# Substitutions in a nanobody designed against a bAvd-like domain-containing protein

Target, a bAvd-like domain-containing protein: MEDLKIRRKCEEMIAYGYVALRQFPKFERHVLAAEIRGSMWGVLRLIVVCNKRYHKKTTMQDLDAELDLLRSQVRTAFALQYIDLKKYETWSRHIDEIGRMIGGWFKSLSRGAGDA

Starting nanobody, numbered sequentially rather than by an antibody scheme: QVQLVEYGGGSVQAGGYLRLSCVASGSISDLLWIGWYRQAPGKERELVASIYGGVIIRYADSVKGRFTISRDNAKNTVYLQMNSLKPEDTAVYYCAAFPRRGSHRLYWGQGTQVTVSS

Modelled complex:
Amino acid sequence: MEDLKIRRKCEEMIAYGYVALRQFPKFERHVLAAEIRGSMWGVLRLIVVCNKRYHKKTTMQDLDAELDLLRSQVRTAFALQYIDLKKYETWSRHIDEIGRMIGGWFKSLSRGAGDA
Amino acid sequence: QVQLVEYGGGSVQAGGYLRLSCVASGSISDLLWIGWYRQAPGKERELVASIYGGVIIRYADSVKGRFTISRDNAKNTVYLQMNSLKPEDTAVYYCAAFPRRGSHRLYWGQGTQVTVSS
């Protein structure tokens, strides 16, 4: 259940990210824009893998790291003015929401692991 | 985490000058991106000037040649020198930044009023 909510929010973030990426300059198409697309899909992949694995801790750590990379890339796009303030704030809200959900998921797994 | 405070606002006549200062709670060398925004009544905030990575400086077209952004690490201050001021420059000016490490948020100061009379 929690993984389905996180997956849905990640898919919504990706959809918004594609809108924001359309305004990047052409020379970034295969560089920063491609890196950001890769990172957004990487977050979704890690959510799916984490849900499928019995031992989730390493995958959750990779997921947290991938989301942090995405945050840094979006912040860089803003700093280079490839996206405006409104798009930066909206995209960052999507990313932050996913981060909070991952944090809650990780805490629930840590309590369960401690009980085992 | 990052607190920003603007100083130097005030009222001047058209053609005058002001220098705004932005002071951060930590070292300004720890900020990856620093920018000045302004907001006139009834308008959206607009980027005026920014420094990225300490080296890449950008200006809005409306202020090029008149405004200069700079930083002074010894005084831990980012400046906006505003020359040849016009009534259209009247706005609340905000300092904004995000750090190199830690937070992914854009942090804002409270703003300082600049009023340019005809």

All structures and binding outcomes here are computed predictions, with no affinity measurements behind them.

## CDR3 and its neighbouring loops

Round 1 changes the nanobody's L to F at position 32, F to Y at position 98 and S to L at position 103. Predicted binding is much weaker. In the starting design, CDR1's L32 grazes target R75, while in CDR3, F98 rests against target R75 and F78 and S103 makes a backbone hydrogen bond to R75. The variant cannot be placed reliably, so its contacts offer no explanation.

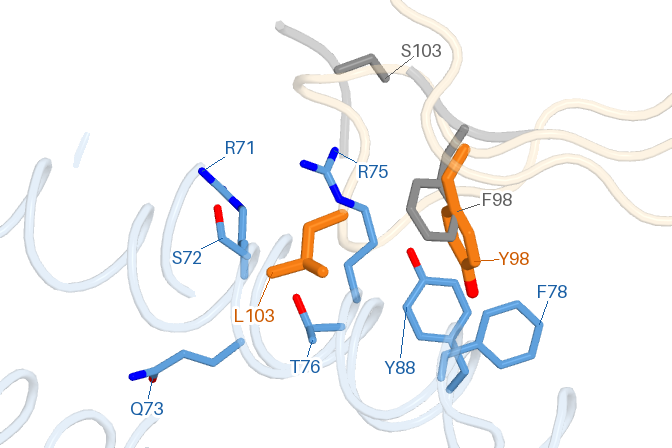
F to Y at position 98 and S to L at position 103, overlaid on the earlier pose near target R75 and F78, with old side chains gray, new ones orange and target residues blue. The close-ups each come from a single predicted structure, whose polar contacts are dashed; a bond that most other predictions lack is treated as absent in the text.

Round 2 substitutes Y to Q at position 52 and H to Q at position 104, and predicted binding weakens. CDR2's Y52 originally covers target A79 and L80; H104 lies against target R71 and has a backbone hydrogen bond to Y88. Losing the rings may cost packing surface, but the new pose is uncertain.

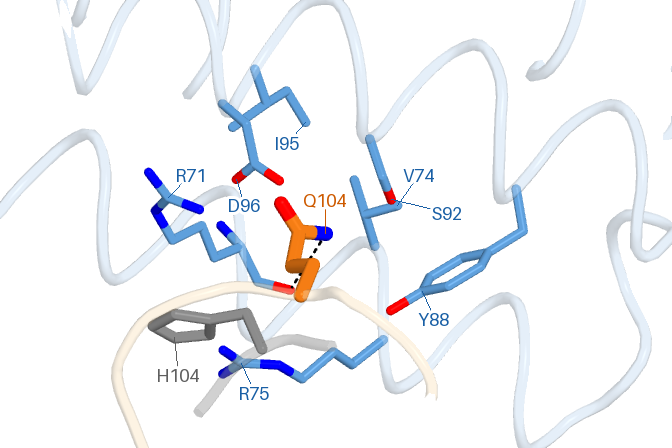
H to Q at position 104, with target R71, V74, Y88 and I95.

Round 3 combines W to Y at position 33, R to Q at position 100 and L to M at position 106. The prediction is again weaker binding. Beforehand, W33 contacts target F78 and A79, L106 contacts target F78 and Y88, and R100 forms a backbone hydrogen bond to target R75. Even these fairly conservative changes leave no dependable pose.

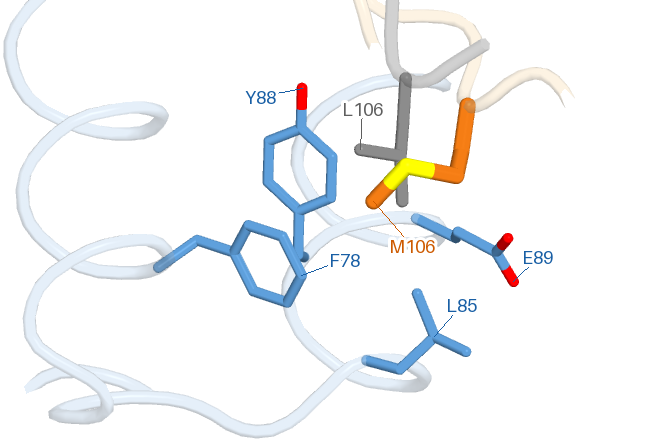
L to M at position 106, with target F78, L85, Y88 and E89.

With F to Y at position 98, S to N at position 103 and H to Y at position 104, round 4 gives far weaker predicted binding. All three enlarge CDR3 side chains near target R75 or R71. Crowding is possible, but the variant's placement is too doubtful to show it.

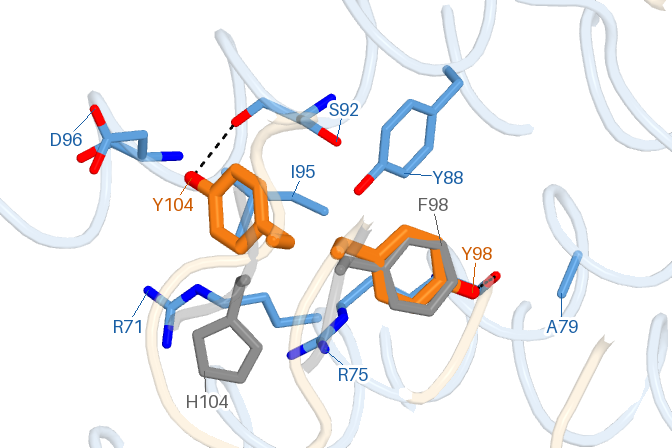
H to Y at position 104 and F to Y at position 98, with target R71, R75 and Y88.

Round 5 makes I to L at position 56 and P to L at position 99. Predicted binding is stronger, and this variant becomes the incumbent, the design on which further substitutions are made. CDR2's L56 brushes target L80, whereas I56 has no stable contact. L99 keeps the backbone hydrogen bond to target R75. Removing proline may relax CDR3, but the contacts explain little of the gain.

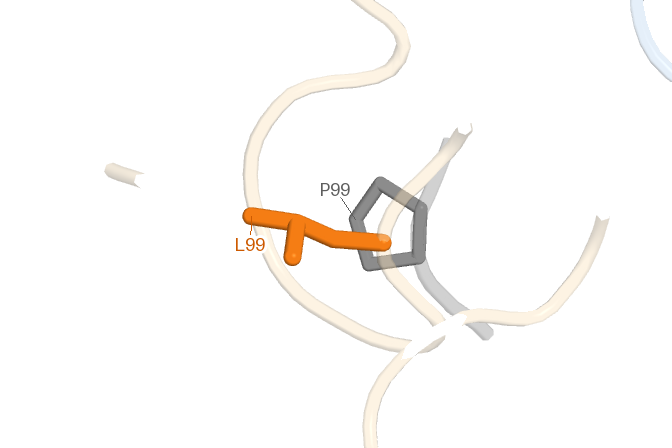
P to L at position 99, with no target residue near enough to be drawn.

Round 6 introduces L to D at position 32, W to F at position 33 and F to E at position 98. Predicted binding falls sharply, and no credible pose emerges. In the incumbent, W33 and F98 both meet target F78, with F98 also reaching R75 and Y88. Acids might seem suited to target R75, but shrinking one ring and removing the other probably sacrifices nonpolar packing.

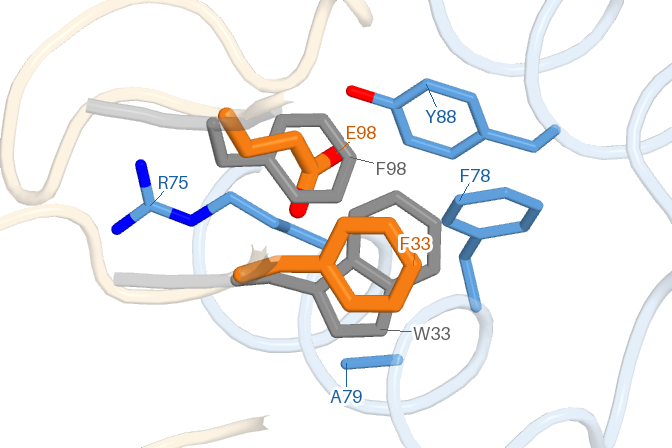
F to E at position 98 and W to F at position 33, overlaid on the earlier pose beside target R75, F78, A79 and Y88.

## CDR3 along the target helices

Round 7 substitutes Y to F at position 52, S to P at position 103 and H to L at position 104. Predicted binding is much stronger, and all three are carried forward. H104 contacts target R71 and R75; L104 adds V74, S92 and I95, keeps the backbone hydrogen bond to Y88 and gains one to D96. Leucine plausibly fits this largely nonpolar pocket between helices.

Nearby, P103 lightly touches target R71 and D96 as well as R75, and may stiffen the loop. Backbone hydrogen bonds appear from nanobody R100 and G102 to target R75, and from R105 to target D96. F52 retains target A79 but loses L80. No substitution can be credited alone.

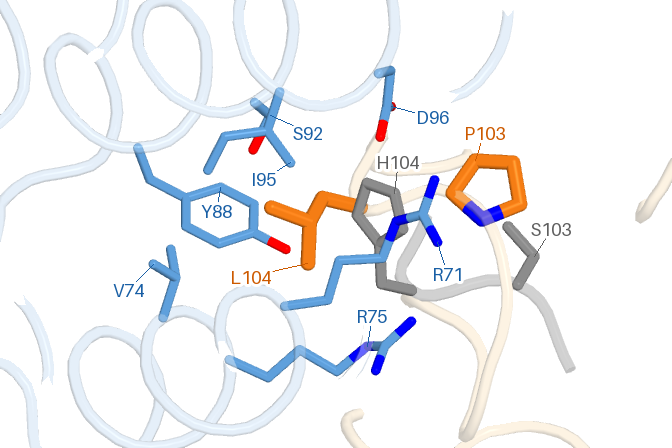
H to L at position 104 and S to P at position 103, with target R71, V74, R75, I95 and D96.

Round 8 tests R to W at position 101, L to K at position 104 and R to Y at position 105. The variant is predicted to bind far more weakly. K104 forms a salt bridge with target D68 but leaves V74, S92 and I95, suggesting that the ion pair cannot replace the pocket. W101 and Y105 make no lasting contact, and the backbone hydrogen bonds from positions 100, 102 and 105 disappear.

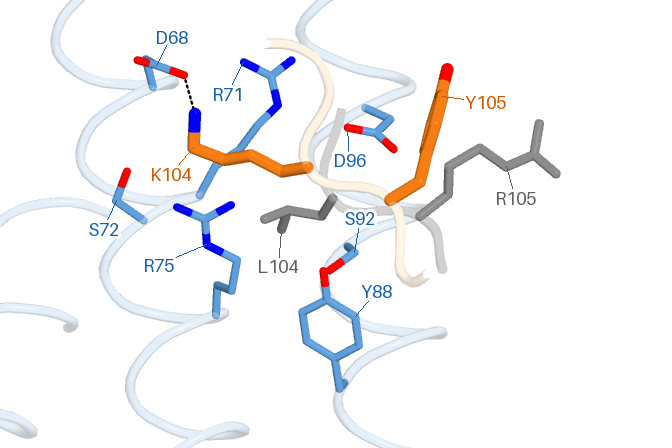
L to K at position 104 and R to Y at position 105, with target D68, R71, R75 and D96.

After R to K at position 58, F to E at position 98 and R to L at position 101, predicted binding in round 9 is weaker. CDR2's K58 still touches target Q81 but loses arginine's hydrogen bond to it. L101, like R101, only skims target R75. E98 gains a salt bridge with target R75 and a hydrogen bond to Y88, yet gives up F78. The backbone bonds from L104 to target Y88 and R105 to target D96 also go, so the new polar contacts apparently do not compensate.

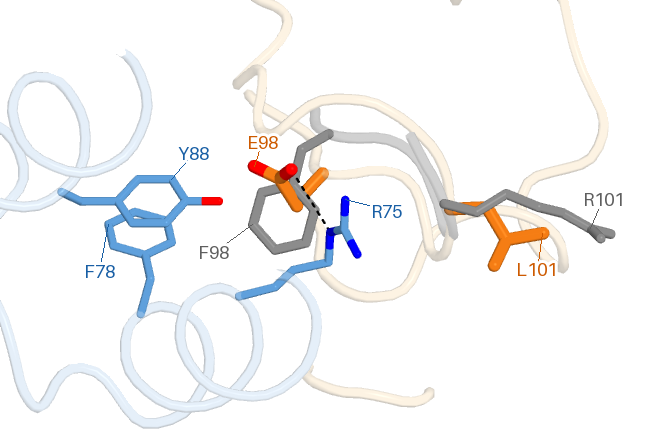
F to E at position 98 and R to L at position 101, with target R75, F78 and Y88.

Round 10 pairs L to F at position 99 with L to Y at position 104, which weakens predicted binding. F99 preserves the backbone hydrogen bond to target R75. Y104, perhaps too bulky for the pocket, shifts toward target D68 and hydrogen-bonds to S72, abandoning V74, S92 and I95. As with lysine, the backbone bonds from positions 100, 102 and 105 are lost.

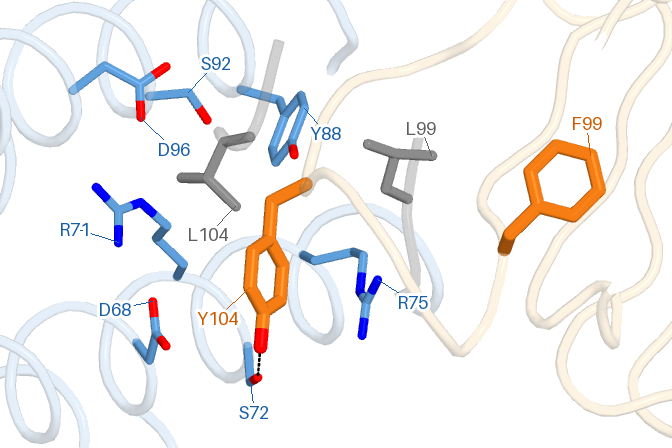
L to Y at position 104 and L to F at position 99, with target D68, R71, S72 and R75.

In round 11, F to Y at position 98 and L to E at position 104 yield much weaker predicted binding. The pose is unreliable. By inference, a carboxylate is poorly suited to leucine's place beside target V74, I95 and the acidic D96, although the added hydroxyl at position 98 may also contribute.

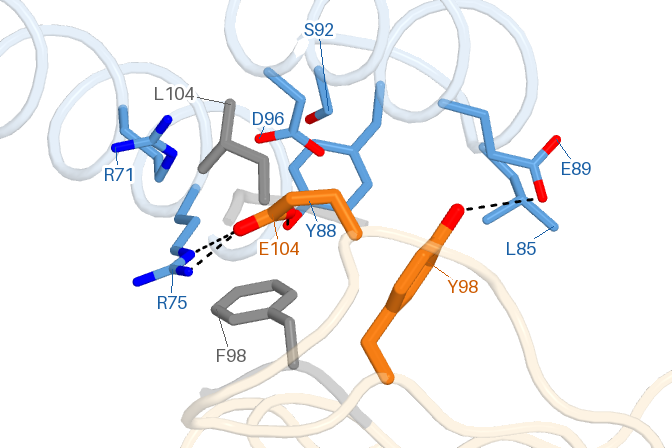
L to E at position 104 and F to Y at position 98, with target R71, R75, Y88 and D96.

## The base of CDR3

Round 12 changes F to I at position 98 and L to Y at position 106. Binding is predicted to be far weaker. I98 meets the same target residues as F98, while Y106 keeps target F78 and Y88 and trades E89 for L85. Further along, L104 loses target V74 and its backbone bond to Y88, and R105 loses its bond to D96. Reshaping the loop's base may unseat its tip.

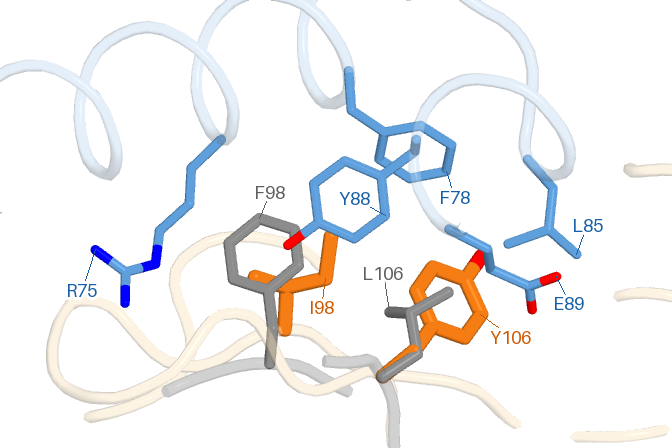
L to Y at position 106 and F to I at position 98, with target F78, L85, Y88 and E89.

Round 13 brings L to F at position 99 and L to N at position 106, with a large drop in predicted binding and no trustworthy pose. The incumbent's L106 lies against target F78, Y88 and E89, and a small polar amide probably covers those rings poorly. An effect of F99 cannot be excluded.

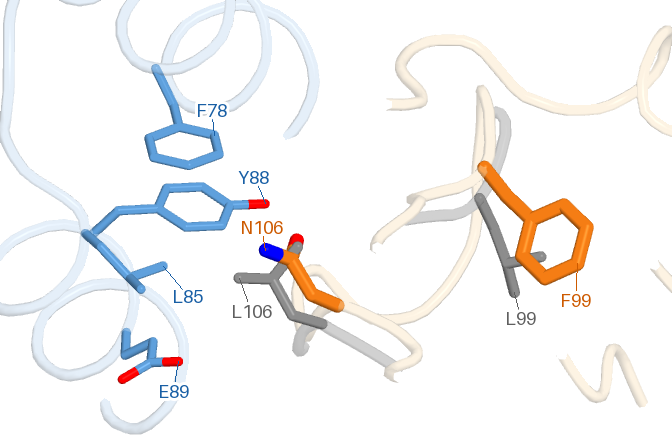
L to N at position 106 and L to F at position 99, with target F78, Y88 and E89.

## The CDR2 edge and the CDR3 turn

Round 14 makes L to G at position 32 and R to N at position 58. Stronger predicted binding makes this variant the incumbent. G32 gives up a marginal contact with target R75. N58 keeps arginine's packing and hydrogen bond with target Q81 and adds a hydrogen bond to the backbone of A79. L56 now settles against target A79 and L80, and P103 gains a backbone bond to target R75. The shorter amide may let CDR2 sit closer, though glycine's share is unresolved.

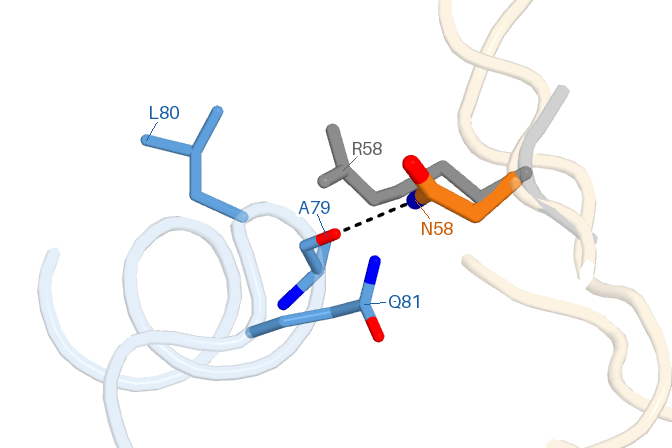
R to N at position 58, with target A79, L80 and Q81.

Round 15 substitutes L to V at position 99 and G to R at position 102. Predicted binding is much weaker. V99 loses the backbone hydrogen bond to target R75. G102 has backbone bonds to target R71 and R75; R102 keeps only that to R71 and gains a salt bridge with D64, while bringing positive charge close to R71. Repulsion or a strained turn may be responsible. CDR2 also loosens, with F52 losing target T76 and both L56 and N58 losing A79.

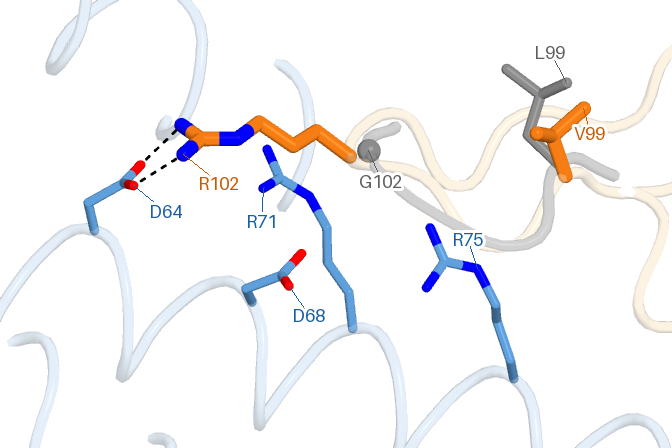
G to R at position 102 and L to V at position 99, with target D64, D68, R71 and R75.

Round 16 combines F to Q at position 98 with L to K at position 106, and predicted binding weakens greatly. Both original side chains lie against target Y88, and F98 also meets R75 and F78. Lysine could in principle pair with target E89, but the variant has no convincing pose, consistent with a need for nonpolar residues here.

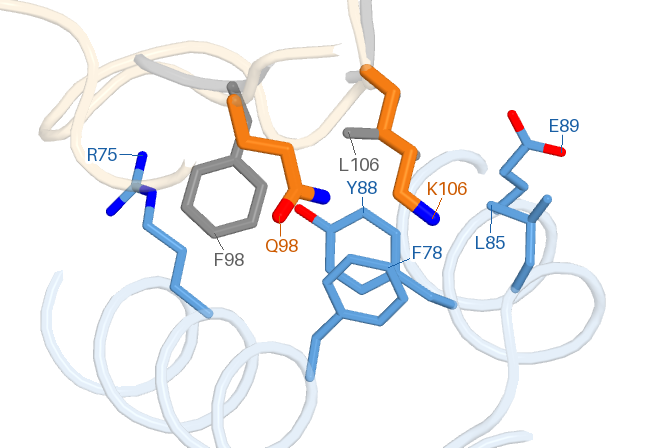
F to Q at position 98 and L to K at position 106, overlaid on the earlier pose beside target R75, F78, Y88 and E89.

## What the target wants from a binder

The best design comes from round 14 and carries the substitutions of rounds 5, 7 and 14. Its modelled interface is confident, and its predicted binding is much stronger than that of the starting design.

Final nanobody: QVQLVEYGGGSVQAGGYLRLSCVASGSISDLGWIGWYRQAPGKERELVASIFGGVLINYADSVKGRFTISRDNAKNTVYLQMNSLKPEDTAVYYCAAFLRRGPLRLYWGQGTQVTVSS

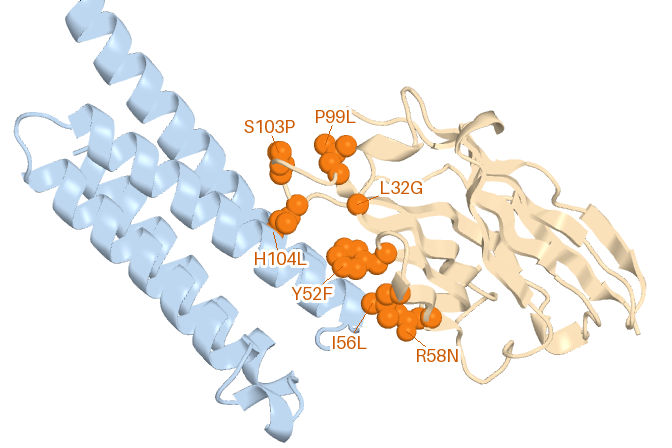
The whole final complex, with the target pale blue, the nanobody pale orange and side chains that differ from the start as orange spheres.

The predictions favor a compact nonpolar side chain, leucine, at nanobody position 104, among target R71, V74, R75, S92 and I95. Around it, they favor a loop shape that supports backbone hydrogen bonds from positions 99 to 103 to target R75, and from positions 104 and 105 to target D96, here with L99, G102 and P103.

Next to this loop, the favored residues are hydrophobic: nanobody W33 and F98 against target F78, L106 against target Y88, and the untested framework residues Y37 and W108 against target L85. In CDR2, the predictions favor nonpolar F52 and L56 near target A79, with a short hydrogen-bonding N58 at target Q81.

They disfavor charged or bulky residues at position 104, arginine at position 102, and replacement of F98 or L106. Every variant that gains a salt bridge loses other contacts and has weaker predicted binding. Because substitutions always come in groups, these preferences at single positions remain inferences.